# Side-chain swaps in an antibody Fv against ribosomal protein bS6

The target was bS6, a protein of the small ribosomal subunit, from Alphaproteobacteria.

Target sequence: MAYYESVLVFRQDLTEPQVKEKAAKFTEIIKELGGNVKSTEFWGLKNLAYVIRKNRKAHYVMLNIELPGEQIAELERRSRIDEDVIRFLNVRVDELATTPSVMMKKNNEEGE

Starting Fv: VH: QITLKESGPTLVKPTQTLTLTCTVSGFSISKMDMHWIRQPPGKALEWLGVILLDGKKLYNAAFMSRLTITKDNSKNQVVLTMNNMDPVDTATYYCARSLVGLGIFYYWGQGTLVTVSS VL: DIQMTQSPSSLSASVGDRVTITCKASQDIENELAWYQQKPGKAPKLLIRDATKRHTGVPDRFSGSGYGTDFTFTISSLQPEDIATYFCQQSTKRPYTFGQGTKLEIK

Predicted starting complex, target first:
């Protein structure tokens, strides 16, 4: 099992219910691949720092997942074929942010 | 665990070039946009620029004539270079991360104070 | 550039007090406003995104409201560990810009 920040970026003209349906689709895909979605963050319709596939805005969803490392290629293949996904990125992390005090403490500690 | 750590000189003379390195662990910068932000003492944070996952750079126009951001994916390092330093450039310099394509910063380096004086 | 103006620039309050900080954008930024906490000698930490949404694990006493140009950050019951400077930031368009900060002290 490996941990990923799985970011899905959807074309701007989806509705919020459609974005939720898409997040549920990818949650089921991750389960099918032997993984688990620990949390889902809906970031909403965001103004992009730069244009992505002719979109100036996009819907952002971050799935904090665990997944067998060999399955990441299949998750990416499924993301690539979805017409509503204009970008996807799976960033492997050593651990998922699960408690803010732990994450805040680590980030705040002065270098020793 | 995800860490970002800035390193480089803490004292620079006016007109000299500043070079800072952000060393990243816990994720690959080849898959992420990486930002530089600075904070002059007692003043607001100033966004300097970003290097995108594909190597393209977007700079704040106020700094772009003397600012260069580069990266080395193999070392997982992002480098800030700023020419012609002036005492007004005295600040704490941070590298930071958002989601790809956004500018909401939820991972920050510890920061490094750079003083520009004779 | 979008200018972000915070008020007040400094504030002294007692433990248990309700604290309110305001932030005004020079143009419509919808809900794309974040609030950060910065303790002395430390990097900023994200508290609130999208004007109202607490970042993971941020205590319930921290909240935000607003849309468009006028935004409010509230600490419902001030705690000793809340001594910090608080910043707003717009994320609508580059360059991303920050408020000048509000320095909060316990009295």
């Amino acid at each position: 099992m490996a941990y990923y920040e799985s970011v899905l970026v959807f074309r701007q003209d989806l509705t919020e219910p459609q974005v939720k349906e898409k997040a549920a689709k990818f949650t089921e895909i991750i389960k099918e691949l032997g993984g688990n979605v620990k949390s889902t963050e809906f970031w909403g319709l965001k103004n992009l720092a730069y244009v992505i596939r002719k979109n100036r805005k996009a819907h952002y969803v971050m799935l904090n997942i665990e997944l067998p490392g060999e399955q990441i290629a299949e998750l990416e293949r499924r993301s690539r074929i979805d017409e509503d996904v204009i970008r996807f990125l799976n960033v492997r992390v050593d651990e998922l942010a699960t408690t803010p005090s732990v994450m805040m403490k680590k980030n705040n500690e002065e270098g020793e | 665990q995800i860490t970002l750590k800035e390193s480089g000189p803490t004292l620079v003379k006016p007109t000299q070039t500043l070079t800072l390195t952000c060393t990243v662990s816990g994720f690959s910068i080849s898959k992420m946009d990486m930002h530089w932000i600075r904070q002059p003492p007692g003043k607001a944070l100033e966004w300097l620029g970003v290097i995108l996952l594909d190597g393209k750079k977007l700079y704040n126009a106020a700094f772009m004539s003397r600012l260069t951001i580069t990266k080395d994916n193999s070392k997982n390092q992002v480098v800030l270079t700023m020419n012609n330093m002036d005492p007004v450039d005295t600040a704490t310099y941070y590298c930071a991360r958002s989601l790809v394509g956004l500018g909401i910063f939820y991972y920050w380096g510890q920061g490094t104070l750079v003083t520009v004086s004779s | 550039d979008i200018q972000m103006t915070q008020s007040p620039s400094s504030l002294s309050a007692s433990v248990g007090d309700r604290v309110t900080i305001t932030c005004k954008a020079s143009q419509d930024i919808e809900n794309e406003l974040a609030w950060y906490q910065q303790k002395p000698g430390k990097a900023p930490k994200l508290l609130i995104r999208d004007a109202t949404k607490r970042h993971t694990g941020v205590p319930d006493r921290f909240s935000g409201s607003g849309y468009g140009t006028d935004f409010t950050f509230t600490i419902s019951s001030l705690q000793p560990e809340d001594i910090a400077t608080y910043f707003c930031q717009q994320s609508t368009k580059r360059p991303y810009t920050f408020g000048q900060g509000t320095k909060l002290e316990i009295k």

The site lay mostly on strands and loops, mixing aromatic and aliphatic residues (W43, Y50, Y60, L89, V91) with charged ones (E5, E41, K46, R87). Binder residues are marked heavy or light, and unmarked residues belong to the target. Numbering is sequential along each chain and follows no antibody scheme. All structures and binding outcomes were computed, and none was measured.

## Candidate 1: heavy F27D + light T92S

Heavy F27 in CDR-H1 rested against V91, while light T92 in CDR-L3 grazed N47. Predicted affinity worsened, and the starting design remained the running best.

The aspartate only brushed N90 and V91, and the serine still grazed N47. The pose shifted, separating heavy I2 from V93. Placing a charge beside hydrophobic V91 was the likelier cause, though neither swap was tested alone.

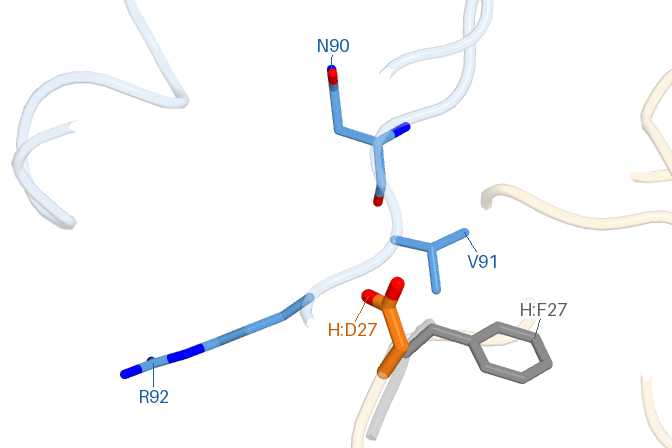
Heavy F27D near target N90, V91 and R92, with the old binder laid onto the new pose (old side chain gray, new orange, target residues blue). Here and below, any dashes link polar atoms that lie close in one sampled model; some don't hold up in repeat predictions, and the text doesn't count them.

## Candidate 2: heavy G26I + heavy V100W

Heavy G26 skimmed R92, V93 and D94. Heavy V100 in CDR-H3 touched L89 and hydrogen-bonded through its backbone to Y60. This variant was predicted to be a far weaker binder than the running best.

The tryptophan kept that bond and spread across V9, R87, F88 and L89, while the isoleucine found no steady partner. The pose moved, and heavy I104 left W43. The larger ring may have gained its contacts by displacing others.

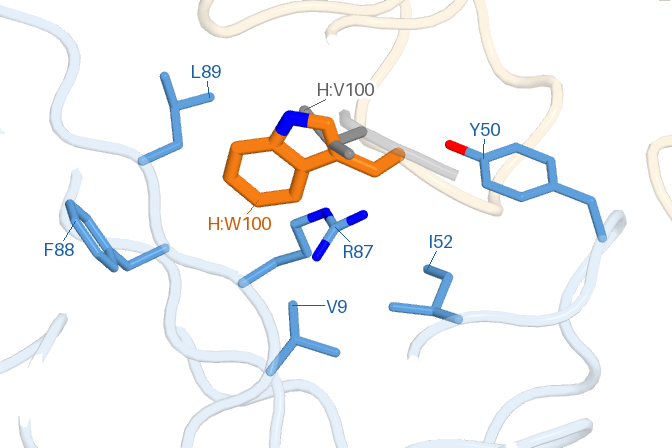
Heavy V100W near target V9, R87, F88 and L89, with the old binder laid onto the new pose.

## Candidate 3: light R49Y + light T92S

Light R49, a framework residue beside CDR-L2, lay against W43, and light T92 grazed N47. In the modelled complex, this variant bound far less favorably than the running best.

No reliable pose emerged, so contacts could not explain the loss.

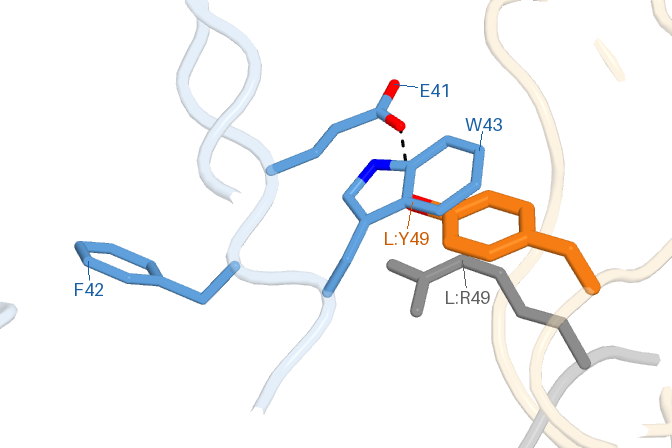
Light R49Y near target E41, F42 and W43.

## Candidate 4: light R94L + light Y96F

In CDR-L3, light R94 hydrogen-bonded to the backbone of A49, which light Y96 only brushed. Predicted affinity fell.

The phenylalanine settled against A49, but the leucine scarcely reached it. The pose shifted, taking heavy F27 from V91 to L89. A leucine side chain cannot donate a hydrogen bond, and the new packing probably did not repay that loss.

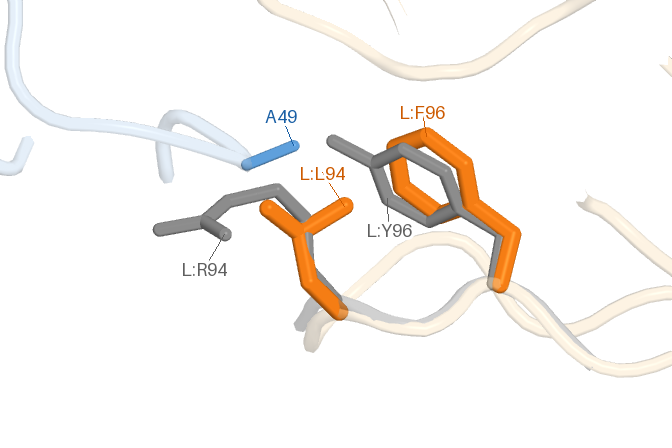
Light R94L + light Y96F near target A49, with the old binder laid onto the new pose.

## Candidate 5: heavy R97A + light D50L

Both original residues formed salt bridges: heavy R97 in CDR-H3 with E5, and light D50 in CDR-L2 with K46. The variant was a stronger predicted binder and became the running best, carrying both swaps forward.

The leucine lay against W43, while the alanine made no lasting contact. In the shifted pose, heavy M32 reached L89, heavy Y106 hydrogen-bonded to E5, and light R49 bridged E5 and E41. Salt bridges carry a cost in lost hydration, so covering an aromatic ring while giving E5 new partners was plausibly a good trade.

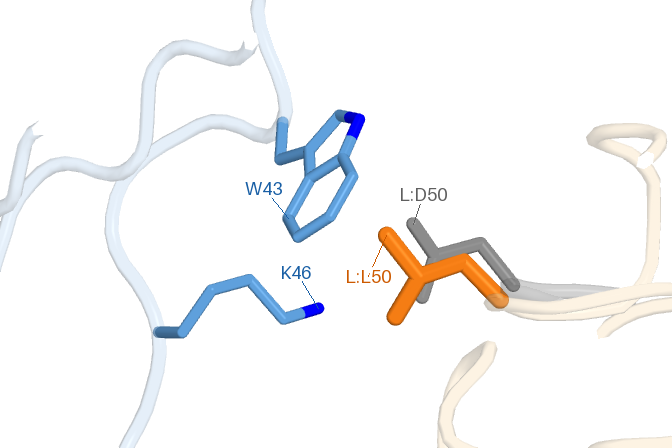
Light D50L near target W43 and K46, with the old binder laid onto the new pose.

## Candidate 6: light R49Y

Light R49 now paired with E5 and E41 while resting on W43. The variant was predicted to bind less favorably than the running best.

Tyrosine kept the W43 contact and hydrogen-bonded to E41, but both salt bridges disappeared. A neutral ring apparently could not replace a positive charge between two glutamates.

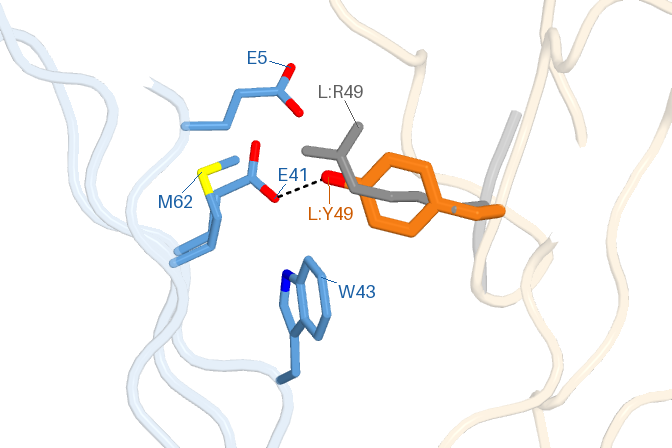
Light R49Y near target E5, E41, W43 and M62.

## Candidate 7: light H55K

Light H55 in CDR-L2 hydrogen-bonded to E5. Predicted affinity improved, and the swap joined the running best.

The lysine only grazed E5, and heavy L102 left W43, so direct contacts did not explain the gain. Longer-range attraction to the acidic patch was one possibility.

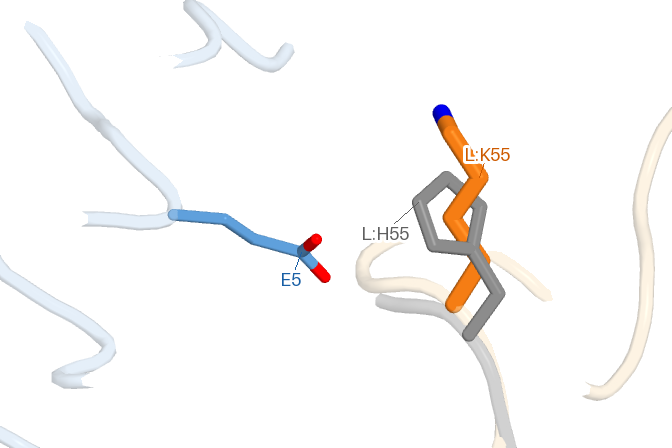
Light H55K near target E5.

## Candidate 8: heavy V100A + light R49F

Heavy V100 touched R87 and bonded through its backbone to Y60, while light R49 engaged E5, E41 and W43. This variant was computed to be a much weaker binder than the running best.

Alanine preserved both of the valine's contacts, whereas phenylalanine kept only W43. The pose shifted, and light T56 lost its backbone bond to E5. The missing charge was the likelier culprit, though the pairing left that uncertain.

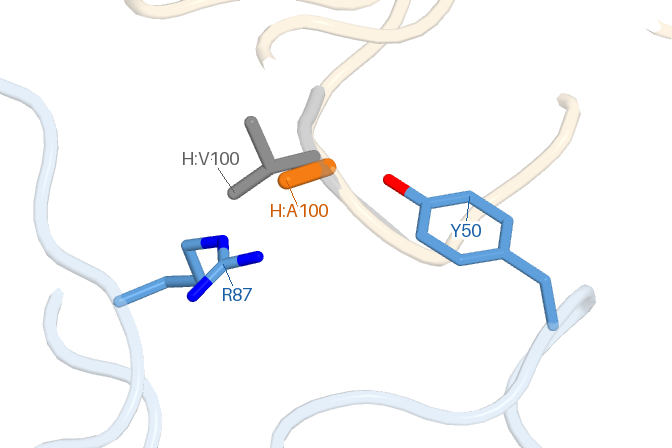
Heavy V100A near target Y50 and R87.

## Candidate 9: heavy L99I + light R49Y

Heavy L99 in CDR-H3 and light R49 both touched W43, with the arginine also bridging the glutamates. Simulations predicted that the variant would bind less favorably than the running best.

Both new residues retained W43, and the tyrosine hydrogen-bonded to E41. Light K55 picked up a salt bridge to E5, but light E32 lost its bridge to K46. The lysine seemingly could not make up for the arginine.

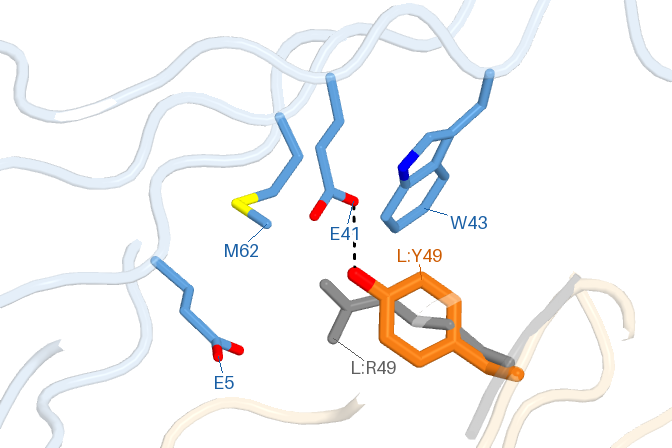
Light R49Y near target E5, E41, W43 and M62.

## Candidate 10: heavy M32F + light N31D

Heavy M32 in CDR-H1 rested on L89, and light N31 in CDR-L1 hydrogen-bonded to K46. Predicted affinity was about unchanged, and neither swap was kept.

Phenylalanine covered both L89 and V91. The aspartate formed a salt bridge with K46 while light E32 lost its own, suggesting that the lysine had merely changed partners.

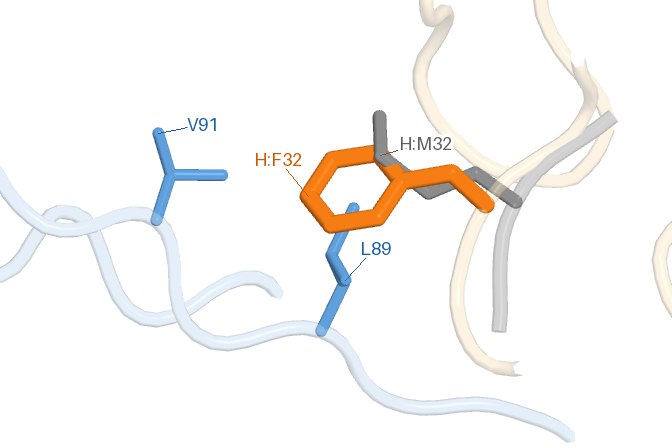
Heavy M32F near target L89 and V91.

## Candidate 11: heavy D33W + light R49I

Heavy D33 in CDR-H1 touched and hydrogen-bonded to Y50, and light R49 held E5, E41 and W43. The variant was a far weaker predicted binder than the running best.

Tryptophan lay against A49 and Y50 without the hydrogen bond, and isoleucine retained only W43. Heavy G101 also lost its bond to Y50. Each swap gave up polar pairing, so either could have contributed.

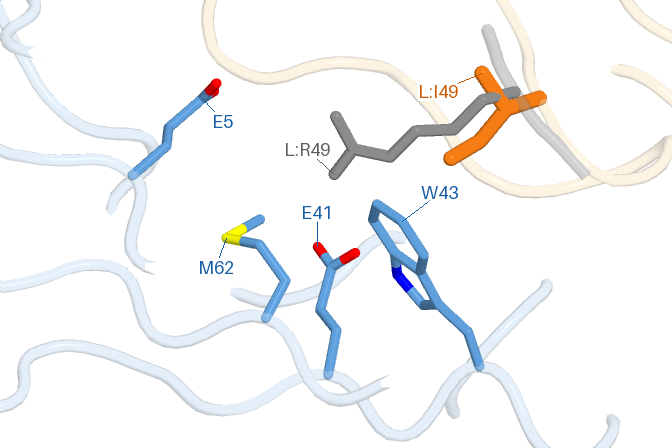
Light R49I near target E5, E41, W43 and M62.

## Candidate 12: light R49Y

Light R49, still engaging E5, E41 and W43, was swapped alone again, now with light K55 present. The variant was predicted to bind far less favorably than the running best.

Tyrosine again touched W43 and hydrogen-bonded to E41, while the bridge from light E32 to K46 broke. This strengthened the inference that the position needed its charge. It also suggested that heavy L99I had softened the loss in candidate 9.

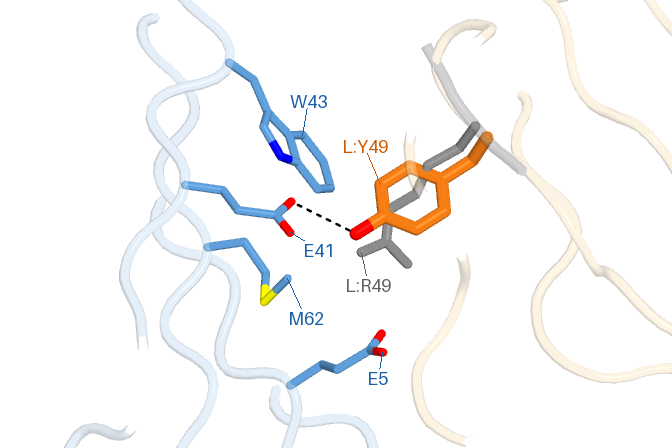
Light R49Y near target E5, E41, W43 and M62.

## Candidate 13: heavy G101L

Heavy G101 in CDR-H3 used its backbone to hydrogen-bond with Y50 and the backbone of A49. Computed affinity worsened.

Leucine kept the A49 bond and contacted L48, Y50 and I52. However, Y50 lost its bonds to this position and to heavy D33, while gaining one to heavy D54. The added bulk probably disturbed the network around that tyrosine.

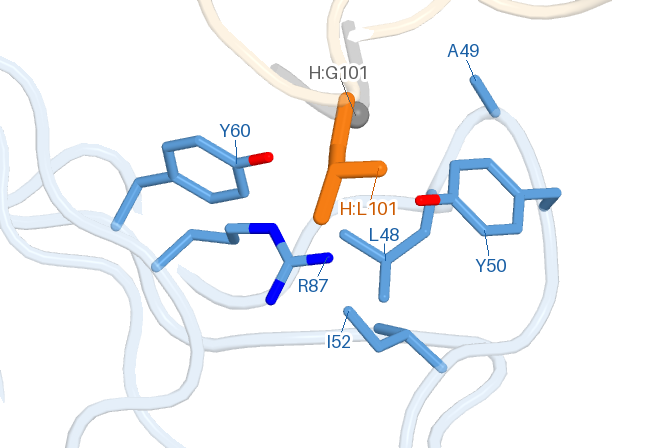
Heavy G101L near target L48, A49, Y50 and I52.

## Candidate 14: heavy L99V

Heavy L99 lay against W43. The variant was about the same as the running best in predicted binding and was not kept.

The shorter valine only skimmed V7, Y60 and L89, but heavy L102 regained W43, perhaps compensating.

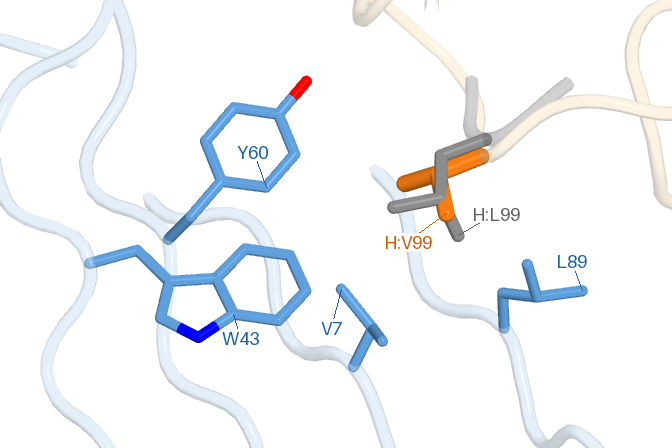
Heavy L99V near target V7, W43, Y60 and L89.

## Candidate 15: light L50D

Light L50 rested on W43, and this swap restored the starting aspartate. The variant was computed to bind less favorably than the running best.

The salt bridge to K46 returned, but the pose shifted and heavy Y106 lost E5 and V91. This reversal isolated the leucine's contribution, suggesting that covering W43 was worth more here than pairing with K46.

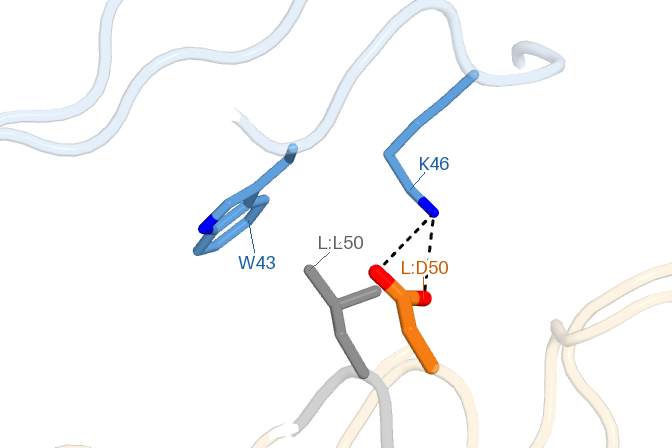
Light L50D near target W43 and K46, with the old binder laid onto the new pose.

## Heavy R97A + light D50L + light H55K

The overall best was candidate 7, which carried these three swaps. It had a confidently modelled interface and was predicted to bind far better than the start. Heavy R97A was never tested alone, so its share remained unknown.

Final Fv: VH: QITLKESGPTLVKPTQTLTLTCTVSGFSISKMDMHWIRQPPGKALEWLGVILLDGKKLYNAAFMSRLTITKDNSKNQVVLTMNNMDPVDTATYYCAASLVGLGIFYYWGQGTLVTVSS VL: DIQMTQSPSSLSASVGDRVTITCKASQDIENELAWYQQKPGKAPKLLIRLATKRKTGVPDRFSGSGYGTDFTFTISSLQPEDIATYFCQQSTKRPYTFGQGTKLEIK

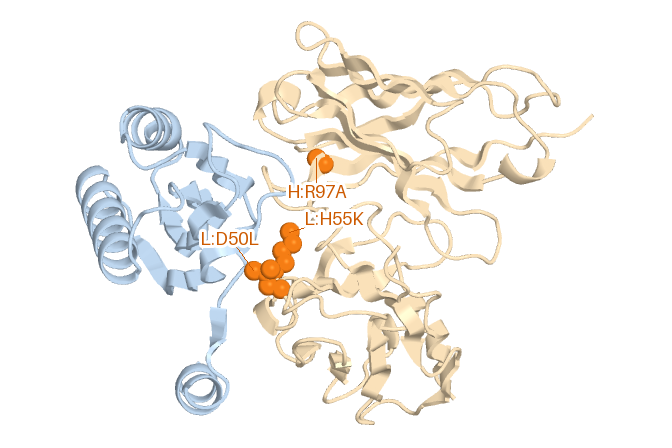
The final complex, with the target pale blue, the binder pale orange and the changed side chains as orange spheres.

## What bS6 wanted from a binder

The predictions favored positive charge near E5 and E41, above all light R49, with lysine also preferred to histidine at light 55. They favored aliphatic cover for W43 from light L50, while heavy 99 tolerated either leucine or valine. Around A49 and Y50, the preferred design kept hydrogen bonds from heavy D33, heavy G101 and light R94. Heavy M32 and heavy Y106 covered L89 and V91, and light E32 paired with K46.

The changes to avoid, by these predictions, were aromatic or aliphatic replacements for light R49, aspartate at light 50 and leucine at heavy 101. Aspartate at heavy 27, tryptophan at heavy 33 or 100 and leucine at light 94 were also suspect, though seen only in paired swaps. Added bulk did not pay when it disturbed established polar contacts.